The binding site on this CENP-V/GFA domain-containing protein posed a problem of mixed chemistry. Much of it lay in loops, where acidic side chains and arginines sat among aromatic rings and backbone polar groups. A binder had to cover the rings while compensating any charged or polar group that it cut off from water.

Target sequence: MAPQGVAFPIEGGCDCGEVRYAMMTEPMIVHCCHCRWCQRETGASFALNAMIETDRLKLLKKEPEWITVPSESGAGQSIARCPRCKIAVWSVYLNNTTNVKERIRIVRVGTLDNPDVLPPNAHIWASEKQPWIILSDKVPIYQDERYNAEDVWSKESLERRRGAEASEGATQQHLPNQTH

Starting minibinder, 94 residues: GELLSVDELYEQFKALSKDPSAQKLALAILSHLYKIKKANGGTLTAEEAKAIVDKALESNPRLPPEEAAKIKKFLLDNASKIDPEKQKYPFFFQ

Predicted structure:
């Protein structure tokens, strides 16, 4: 999944410069989400989202403010915005367990200084895509969010996701020396 | 009780409603219920399920009332059937 030739860390931030961040490694996955909720929340035709562990996302300047909004499921999404210019840089899904919520950020690729370095690995919710948008067939296109992760995610990214989700179930799993 | 995956329950809901917005919302709620049940060690009370369903319906006031009623009845009747260990696909809801 890592783009060849991209040197990490890569930086981004808001418009006014008060919030700055660095992605220290490649993200686990980049989704282009065409769902109507994403369209409304962003005011754009889709959301381009990079999923990365929190400890790989370094804050370089001021802490963003968090604004909680209802998501479609009602569970909510917390969106991190620059306190001054209000540009949203990342979010978290509140329907996840505390470990996942604390360990994974959904970075808005459009806030990278060079967003072209993180093209989507897959399109999801294409059933809700605006009809004038033409998608390349070089990237998998899914009608909703359901797909076989092994068709898109690298083995490394799946292991990273599994580590971030280690405590979602009834058993607490530690990556090294796992026991129940 | 027979336990079913989110995908199996979603297919059952699609047989009850052909409204695309209702189908999408039902999937979102099923996935949320699954995540809560899994996080609770396989436990999901009827009170928890009702609270989750009611909040989701409140967050979607433009859904037709008859579709909201279908969702509420289906999910409250079937929330106990969600298998917390039987899910193949990642869910990335917003």
């Amino acid at each position: 999944m890592a783009p060849q030739g991209v040197a990490f860390p890569i930086e981004g931030g808001c418009d006014c410069g008060e919030v700055r961040y660095a992605m220290m490694t490649e993200p686990m996955i980049v989704h282009c989400c065409h769902c109507r909720w994403c369209q409304r929340e962003t005011g754009a035709s889709f959301a381009l989202n990079a999923m990365i562990e929190t400890d790989r996302l370094k804050l370089l300047k001021k802490e963003p403010e968090w604004i909680t909004v209802p998501s479609e499921s009602g569970a909510g999404q917390s969106i991190a915005r620059c306190p001054r210019c209000k540009i949203a840089v990342w979010s978290v899904y509140l329907n996840n367990t505390t470990n996942v919520k604390e360990r994974i950020r959904i970075v808005r690729v459009g806030t990278l200084d060079n967003p072209d370095v993180l093209p989507p690995n897959a399109h999801i919710w294409a059933s809700e895509k605006q009809p004038w948008i033409i998608l390349s067939d070089k990237v998998p296109i899914y009608q909703d969010e359901r797909y076989n992760a092994e068709d898109v995610w690298s083995k490394e990214s799946l292991e990273r996701r599994r580590g971030a989700e280690a405590s979602e179930g009834a058993t607490q799993q530690h990556l090294p020396n796992q026991t129940h | 009780g027979e336990l079913l995956s989110v995908d199996e329950l979603y297919e059952q809901f699609k047989a009850l409603s052909k409204d695309p917005s209702a189908q999408k919302l039902a999937l979102a709620i099923l996935s949320h219920l699954y995540k809560i049940k899994k996080a609770n060690g396989g436990t999901l009370t009827a009170e928890e399920a009702k609270a989750i369903v009611d909040k989701a319906l409140e967050s979607n006031p433009r859904l037709p009332p008859e579709e909201a009623a279908k969702i509420k009845k289906f999910l409250l009747d079937n929330a106990s059937k969600i298998d917390p260990e039987k899910q193949k696909y990642p869910f990335f809801f917003q």

None of these binders was made or assayed, and both structures and outcomes were computed. Each variant was compared with the working design, the best so far, and only improvements were carried forward.

## Variant 1

With Glu11→Phe, Arg62→Val and Gln94→Met installed, the binder was predicted to be far inferior. Glu11, in helix 1, had formed a salt bridge with target Arg146. In the binder's loops, Arg62 had sat near target Arg40, and Gln94 had grazed target Ser71 and Tyr93. The variant could not be placed reliably, and no one mutation could be blamed.

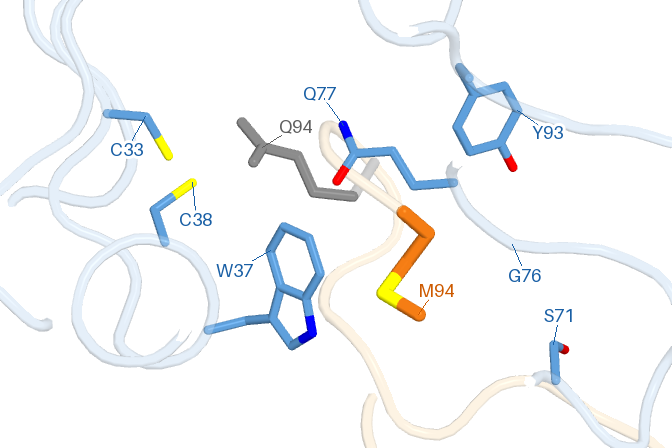
Gln94→Met near target Trp37, Ser71 and Tyr93, with the old side chain gray, the new one orange and target residues blue. In every panel, a dashed line is a polar contact in that particular model; only those that persist from model to model count as bonds in the text.

## Variant 2

Lys24→Leu was modeled alone, and it appeared to impair binding severely. From helix 2, the lysine had rested against target Trp125 and formed salt bridges with target Glu72 and Glu128. Leucine gave no dependable binding geometry, probably because it left both carboxylates without their positive partner.

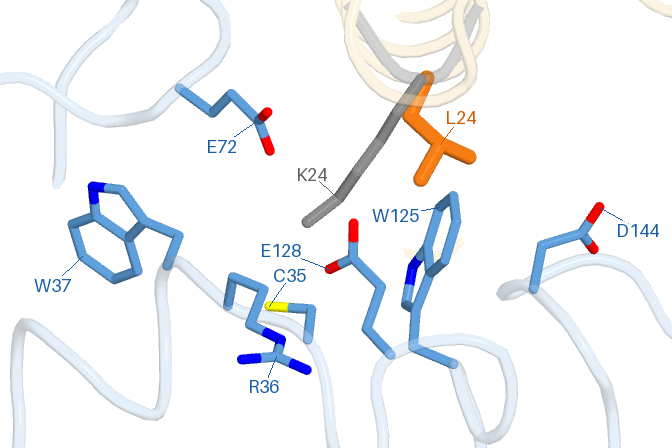
Lys24→Leu, overlaid on the earlier pose, with target Glu72, Trp125 and Glu128.

## Variant 3

What Tyr10→Trp, Lys24→Leu and Phe93→Gln did was reduce predicted binding sharply. Tyr10, in helix 1, had leaned on target Arg146, while loop residue Phe93 had only brushed the target. No credible complex emerged. Since Leu24 had been damaging by itself, little could be inferred about the other mutations.

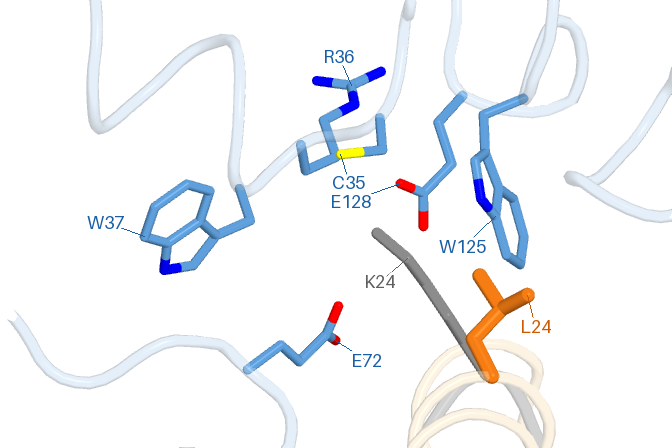
Lys24→Leu in this variant, superposed on the earlier pose beside target Cys35, Glu72, Trp125 and Glu128.

## Variant 4

As a result of Glu11→Ile, Lys24→Met and Phe92→Tyr, computed affinity fell steeply, and the binding mode became uncertain. Methionine resembles lysine in shape but is neutral, which again suggested a need for charge at position 24. However, the variant also gave up Glu11's salt bridge and added a hydroxyl to a loop ring that had nestled against target His31, Met51, Trp153 and Arg161.

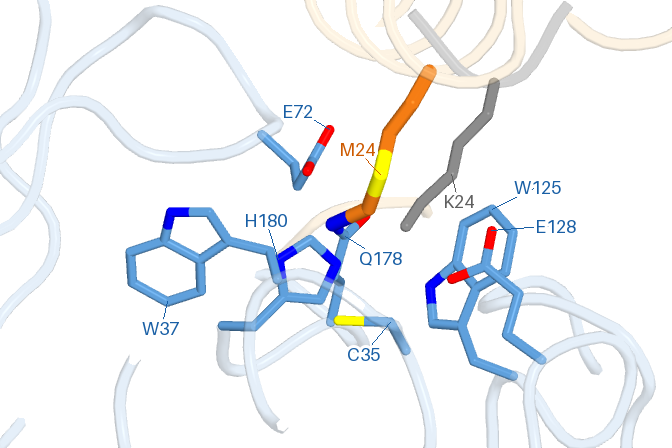
Lys24→Met with target Trp37, Glu72, Trp125 and Glu128.

## Variant 5

With Lys35→Asn, Phe91→Ile and Phe93→Gly installed, the binder was predicted to be superior, and it became the working design. In helix 2, Lys35 had hydrogen-bonded to target Asn96. The shorter Asn35 bonded instead to the backbone and side chain of target Asn95, as suits an amide that can both donate and accept.

In the binder's C-terminal loop, Ile91 lost the ring's packing against target Glu145, Gly93 remained peripheral, and the Phe92 backbone gained a hydrogen bond to target Asn96. Glycine may have let the loop settle, though no mutation's share was isolated.

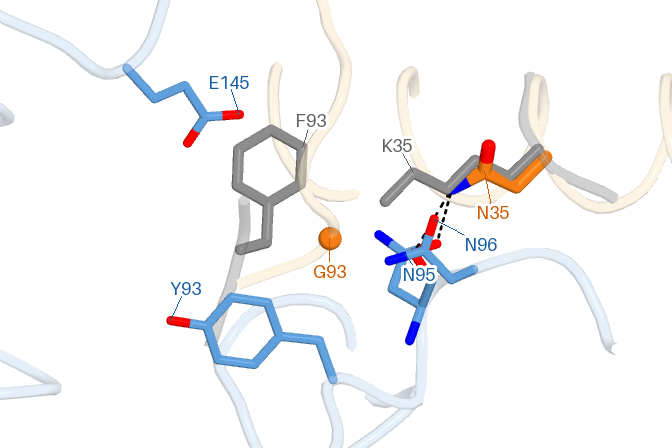
Phe93→Gly and Lys35→Asn with target Tyr93, Asn95, Asn96 and Glu145.

## Variant 6

Leu25→Lys, Asn60→Leu and Ile91→Thr were modeled together and appeared to leave binding about the same, so they were not kept. Leu25 in helix 2 had packed against target Glu72, and loop residue Asn60 had bonded to its backbone. Their replacements hardly reached it, and position 91 stayed marginal. New hydrogen bonds from binder His32 to target Ser73 and Asn95 may have offset the losses.

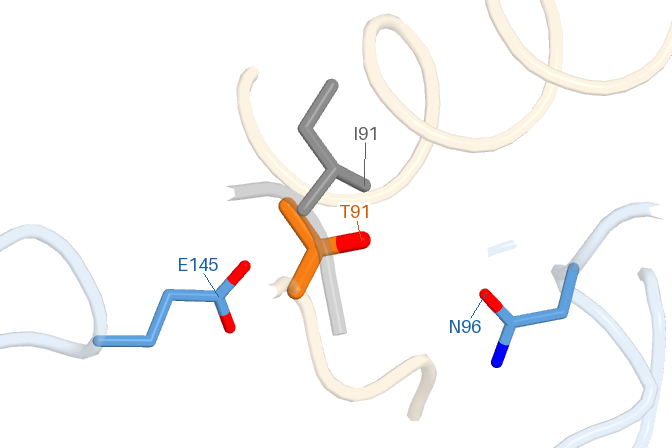
Ile91→Thr with target Asn96 and Glu145.

## Variant 7

What Arg62→Leu did was reduce predicted binding. It removed a positive charge near target Arg40, which might have seemed helpful, but leucine found no lasting contact, and binder Asn35 lost its bond to the side chain of target Asn95. The local contacts did not explain the decline.

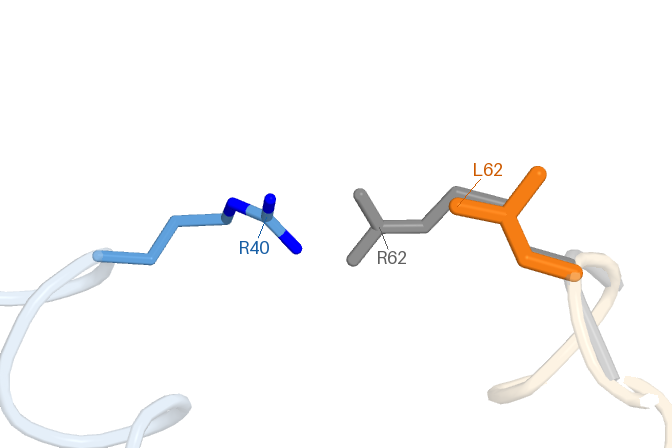
Arg62→Leu with target Arg40.

## Variant 8

As a result of Tyr10→Ala, Lys14→Met and Ile52→Met, modeled affinity decreased. Met14 removed a like charge near target Arg146, but Ala10 was too small to cover that arginine as the ring had. Met52, in helix 3, gained only a glancing contact with target Ser73. Loss of the ring was a plausible cause, though not isolated here.

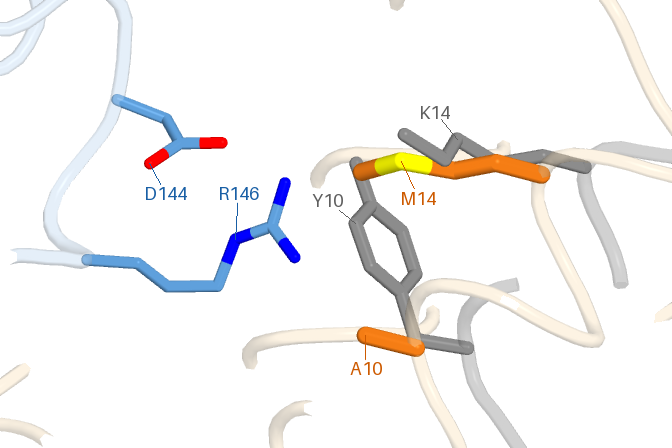
Lys14→Met and Tyr10→Ala with target Asp144 and Arg146.

## Variant 9

With Lys24→Arg, Tyr89→Gln and Gln94→Tyr in place, the binder was expected to be superior, and all three were carried forward. Arg24 kept the salt bridges to target Glu72 and Glu128 and reached target Cys35. In the C-terminal loop, Gln89 traded broad aromatic packing for hydrogen bonds to target Asn148 and the Ala149 backbone. Tyr94 bonded to target His31 and spread its packing from target Tyr93 to Ile124 and Glu145.

Helix 1 also changed partners: Glu11 let go of target Arg146, while Tyr10 formed a hydrogen bond, and Lys14 a salt bridge, with target Asp144. Any of these changes could have contributed.

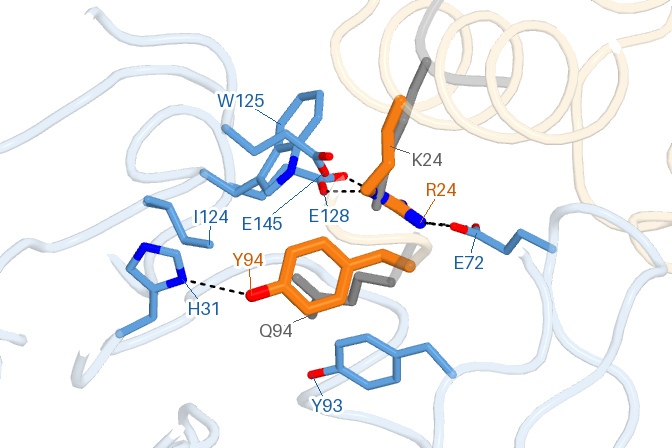
Lys24→Arg and Gln94→Tyr with target His31, Glu72, Tyr93, Trp125 and Glu128.

## Variant 10

Here Tyr10→Lys, Arg24→Tyr and Asn35→His were modeled, and they appeared to impair binding greatly, leaving no trustworthy pose. The old side chains had made polar contacts with target Asp144, the Glu72 and Glu128 pair, and Asn95, respectively. Neutralizing position 24 was a likely contributor, given the earlier leucine result.

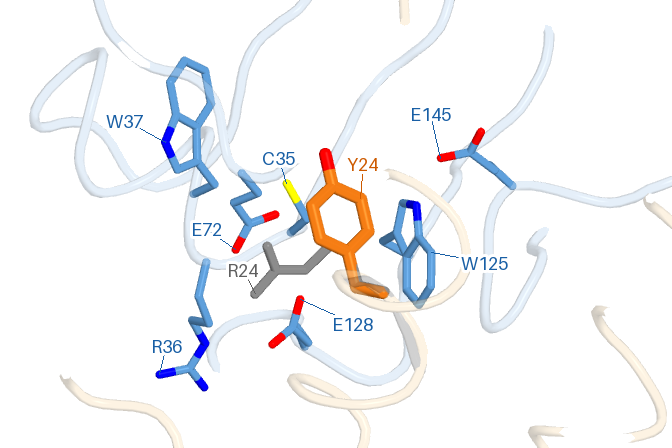
Arg24→Tyr, overlaid on the earlier pose, with target Glu72, Trp125 and Glu128.

## Variant 11

What Tyr10→Phe, Pro20→Gln and Gly93→Ser did was cut predicted binding heavily. Phe10 still lay against target Arg146 but had no hydroxyl for target Asp144, and binder Lys14 lost its salt bridge there too. In helix 2, Gln20 made hydrogen bonds to target Ser127, where proline had only packed, while Ser93 stayed at the margin. The disrupted contacts with target Asp144 seemed the likeliest cause.

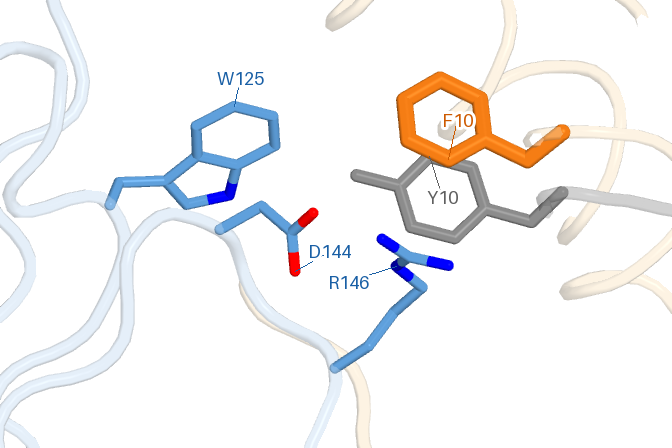
Tyr10→Phe with target Trp125, Asp144 and Arg146.

## Variant 12

As a result of Leu27→Glu, expected affinity dropped drastically, and the binder had no well-defined placement. This helix 2 leucine had packed against target Glu145 and Arg146. Despite the nearby arginine, a carboxylate was probably costly to bury beside target Asp144 and Glu145.

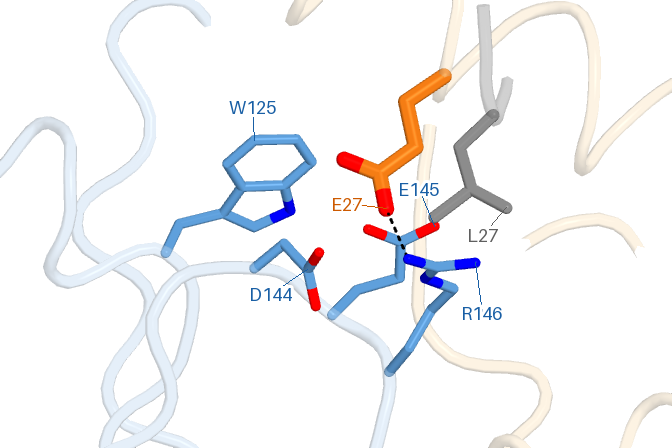
Leu27→Glu with target Trp125, Asp144, Glu145 and Arg146.

## Variant 13

With Pro20→Arg, Asn60→Leu and Gln89→Asn installed, the binder was predicted to be much poorer. Pro20 had fitted against target Ser127 and Glu128, Asn60 had bonded to the target's Glu72 backbone, and Gln89 to target Asn148 and Ala149. Leucine's side chain cannot hydrogen-bond, and Asn89 may have fallen short, but without a reliable complex the cause remained open.

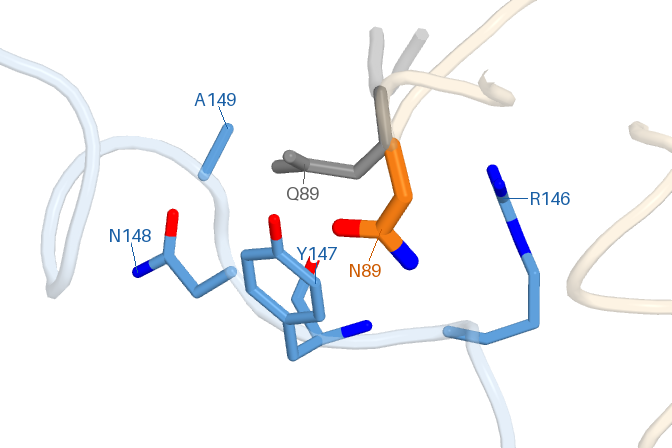
Gln89→Asn, superposed on the earlier pose, with target Tyr147, Asn148 and Ala149.

## Variant 14

The mutation modeled here was Ile91→Trp, and it appeared to impair binding. The backbone hydrogen bond from Ile91 to target Arg161 disappeared, and the indole only skimmed the surface. The binder shifted, perhaps to accommodate the bulk, and its His32 and Asn35 both lost contacts with target Asn95.

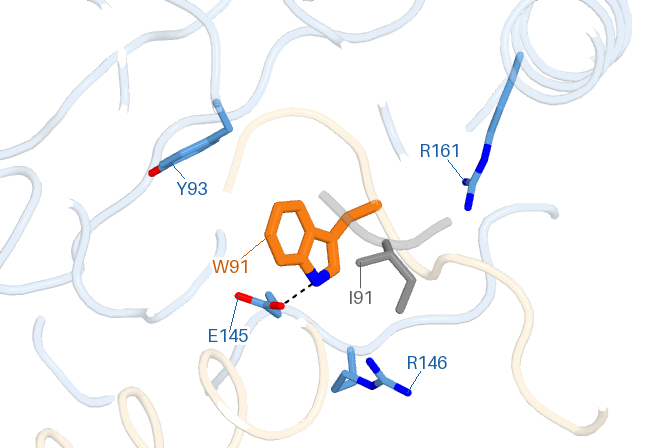
Ile91→Trp with target Tyr93, Glu145, Arg146 and Arg161.

## Variant 15

What Tyr10→Leu did was weaken computed binding severely. Leucine scarcely reached target Arg146 and offered no hydrogen bond to target Asp144, whose salt bridge with binder Lys14 also went. This single mutation supported the inference that tyrosine's ring and hydroxyl together held that target loop.

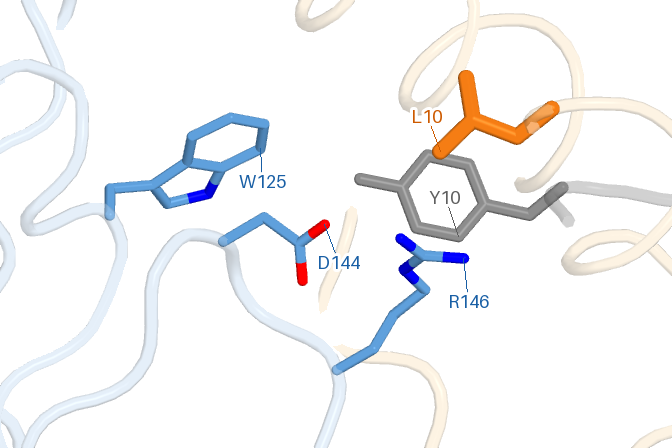
Tyr10→Leu with target Trp125, Asp144 and Arg146.

## Variant 16

As a result of Leu25→Val, predicted affinity increased, and the mutation joined the working design. The smaller valine packed against target Glu72 as leucine had, while binder Lys55 lost a hydrogen bond to the target's Gly74 backbone. These contacts did not account for the gain.

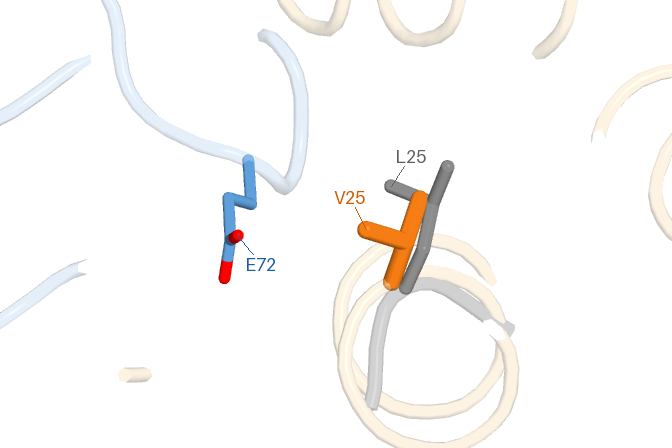
Leu25→Val with target Glu72.

## Variant 17

With Lys14→Thr, Pro20→Ala and Ala56→Leu installed, the binder was expected to be far inferior, and no convincing complex formed. Threonine could not replace the salt bridge to target Asp144, and alanine lacked the proline ring that had met target Ser127 and Glu128. In helix 3, Ala56 had lightly touched the target loop around Ser73, which leucine may have crowded. These effects could not be separated.

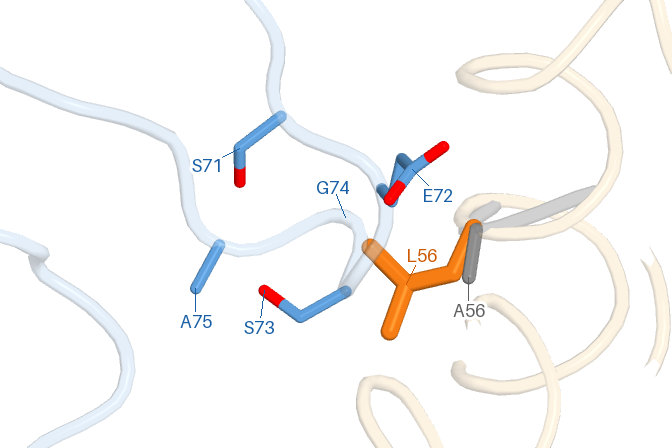
Ala56→Leu, overlaid on the earlier pose, with target Glu72, Ser73 and Gly74.

## What the predictions favored

Variant 16 was the best overall, with a confidently modeled interface and far better predicted binding than the start. It carried Lys24→Arg, Leu25→Val, Lys35→Asn, Tyr89→Gln, Phe91→Ile, Phe93→Gly and Gln94→Tyr.

Final sequence: GELLSVDELYEQFKALSKDPSAQRVALAILSHLYNIKKANGGTLTAEEAKAIVDKALESNPRLPPEEAAKIKKFLLDNASKIDPEKQKQPIFGY

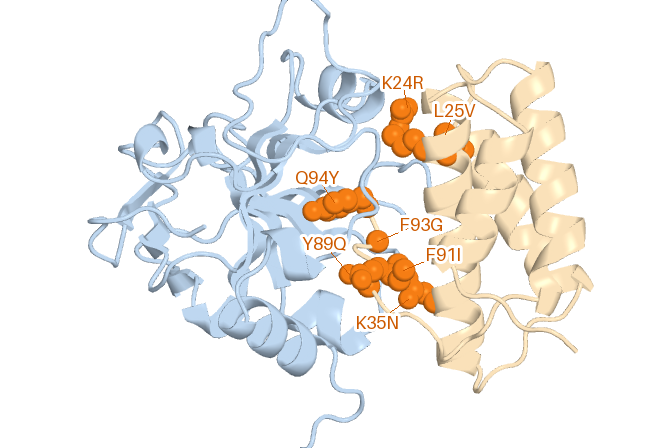
The final complex, with the target pale blue, the binder pale orange and side chains that differ from the start as orange spheres.

The clearest predicted preferences were for a positive side chain at binder position 24, pairing with target Glu72 and Glu128; tyrosine at 10, engaging target Asp144 and Arg146 with Lys14 alongside; and nonpolar leucine at 27. Valine was preferred to leucine at 25, and arginine to leucine at 62, for unclear reasons.

On the evidence of grouped mutations, the predictions also favored hydrogen-bonding side chains in the binder's Asn35, Gln89 and Tyr94, which faced target Asn95, Asn148 and His31, respectively. Binder Phe92 supplied aromatic packing against target Met51 and Trp153. The changes to avoid were a neutral residue at 24, an acid at 27, loss of the ring or probably even the hydroxyl at 10, and tryptophan's bulk at 91.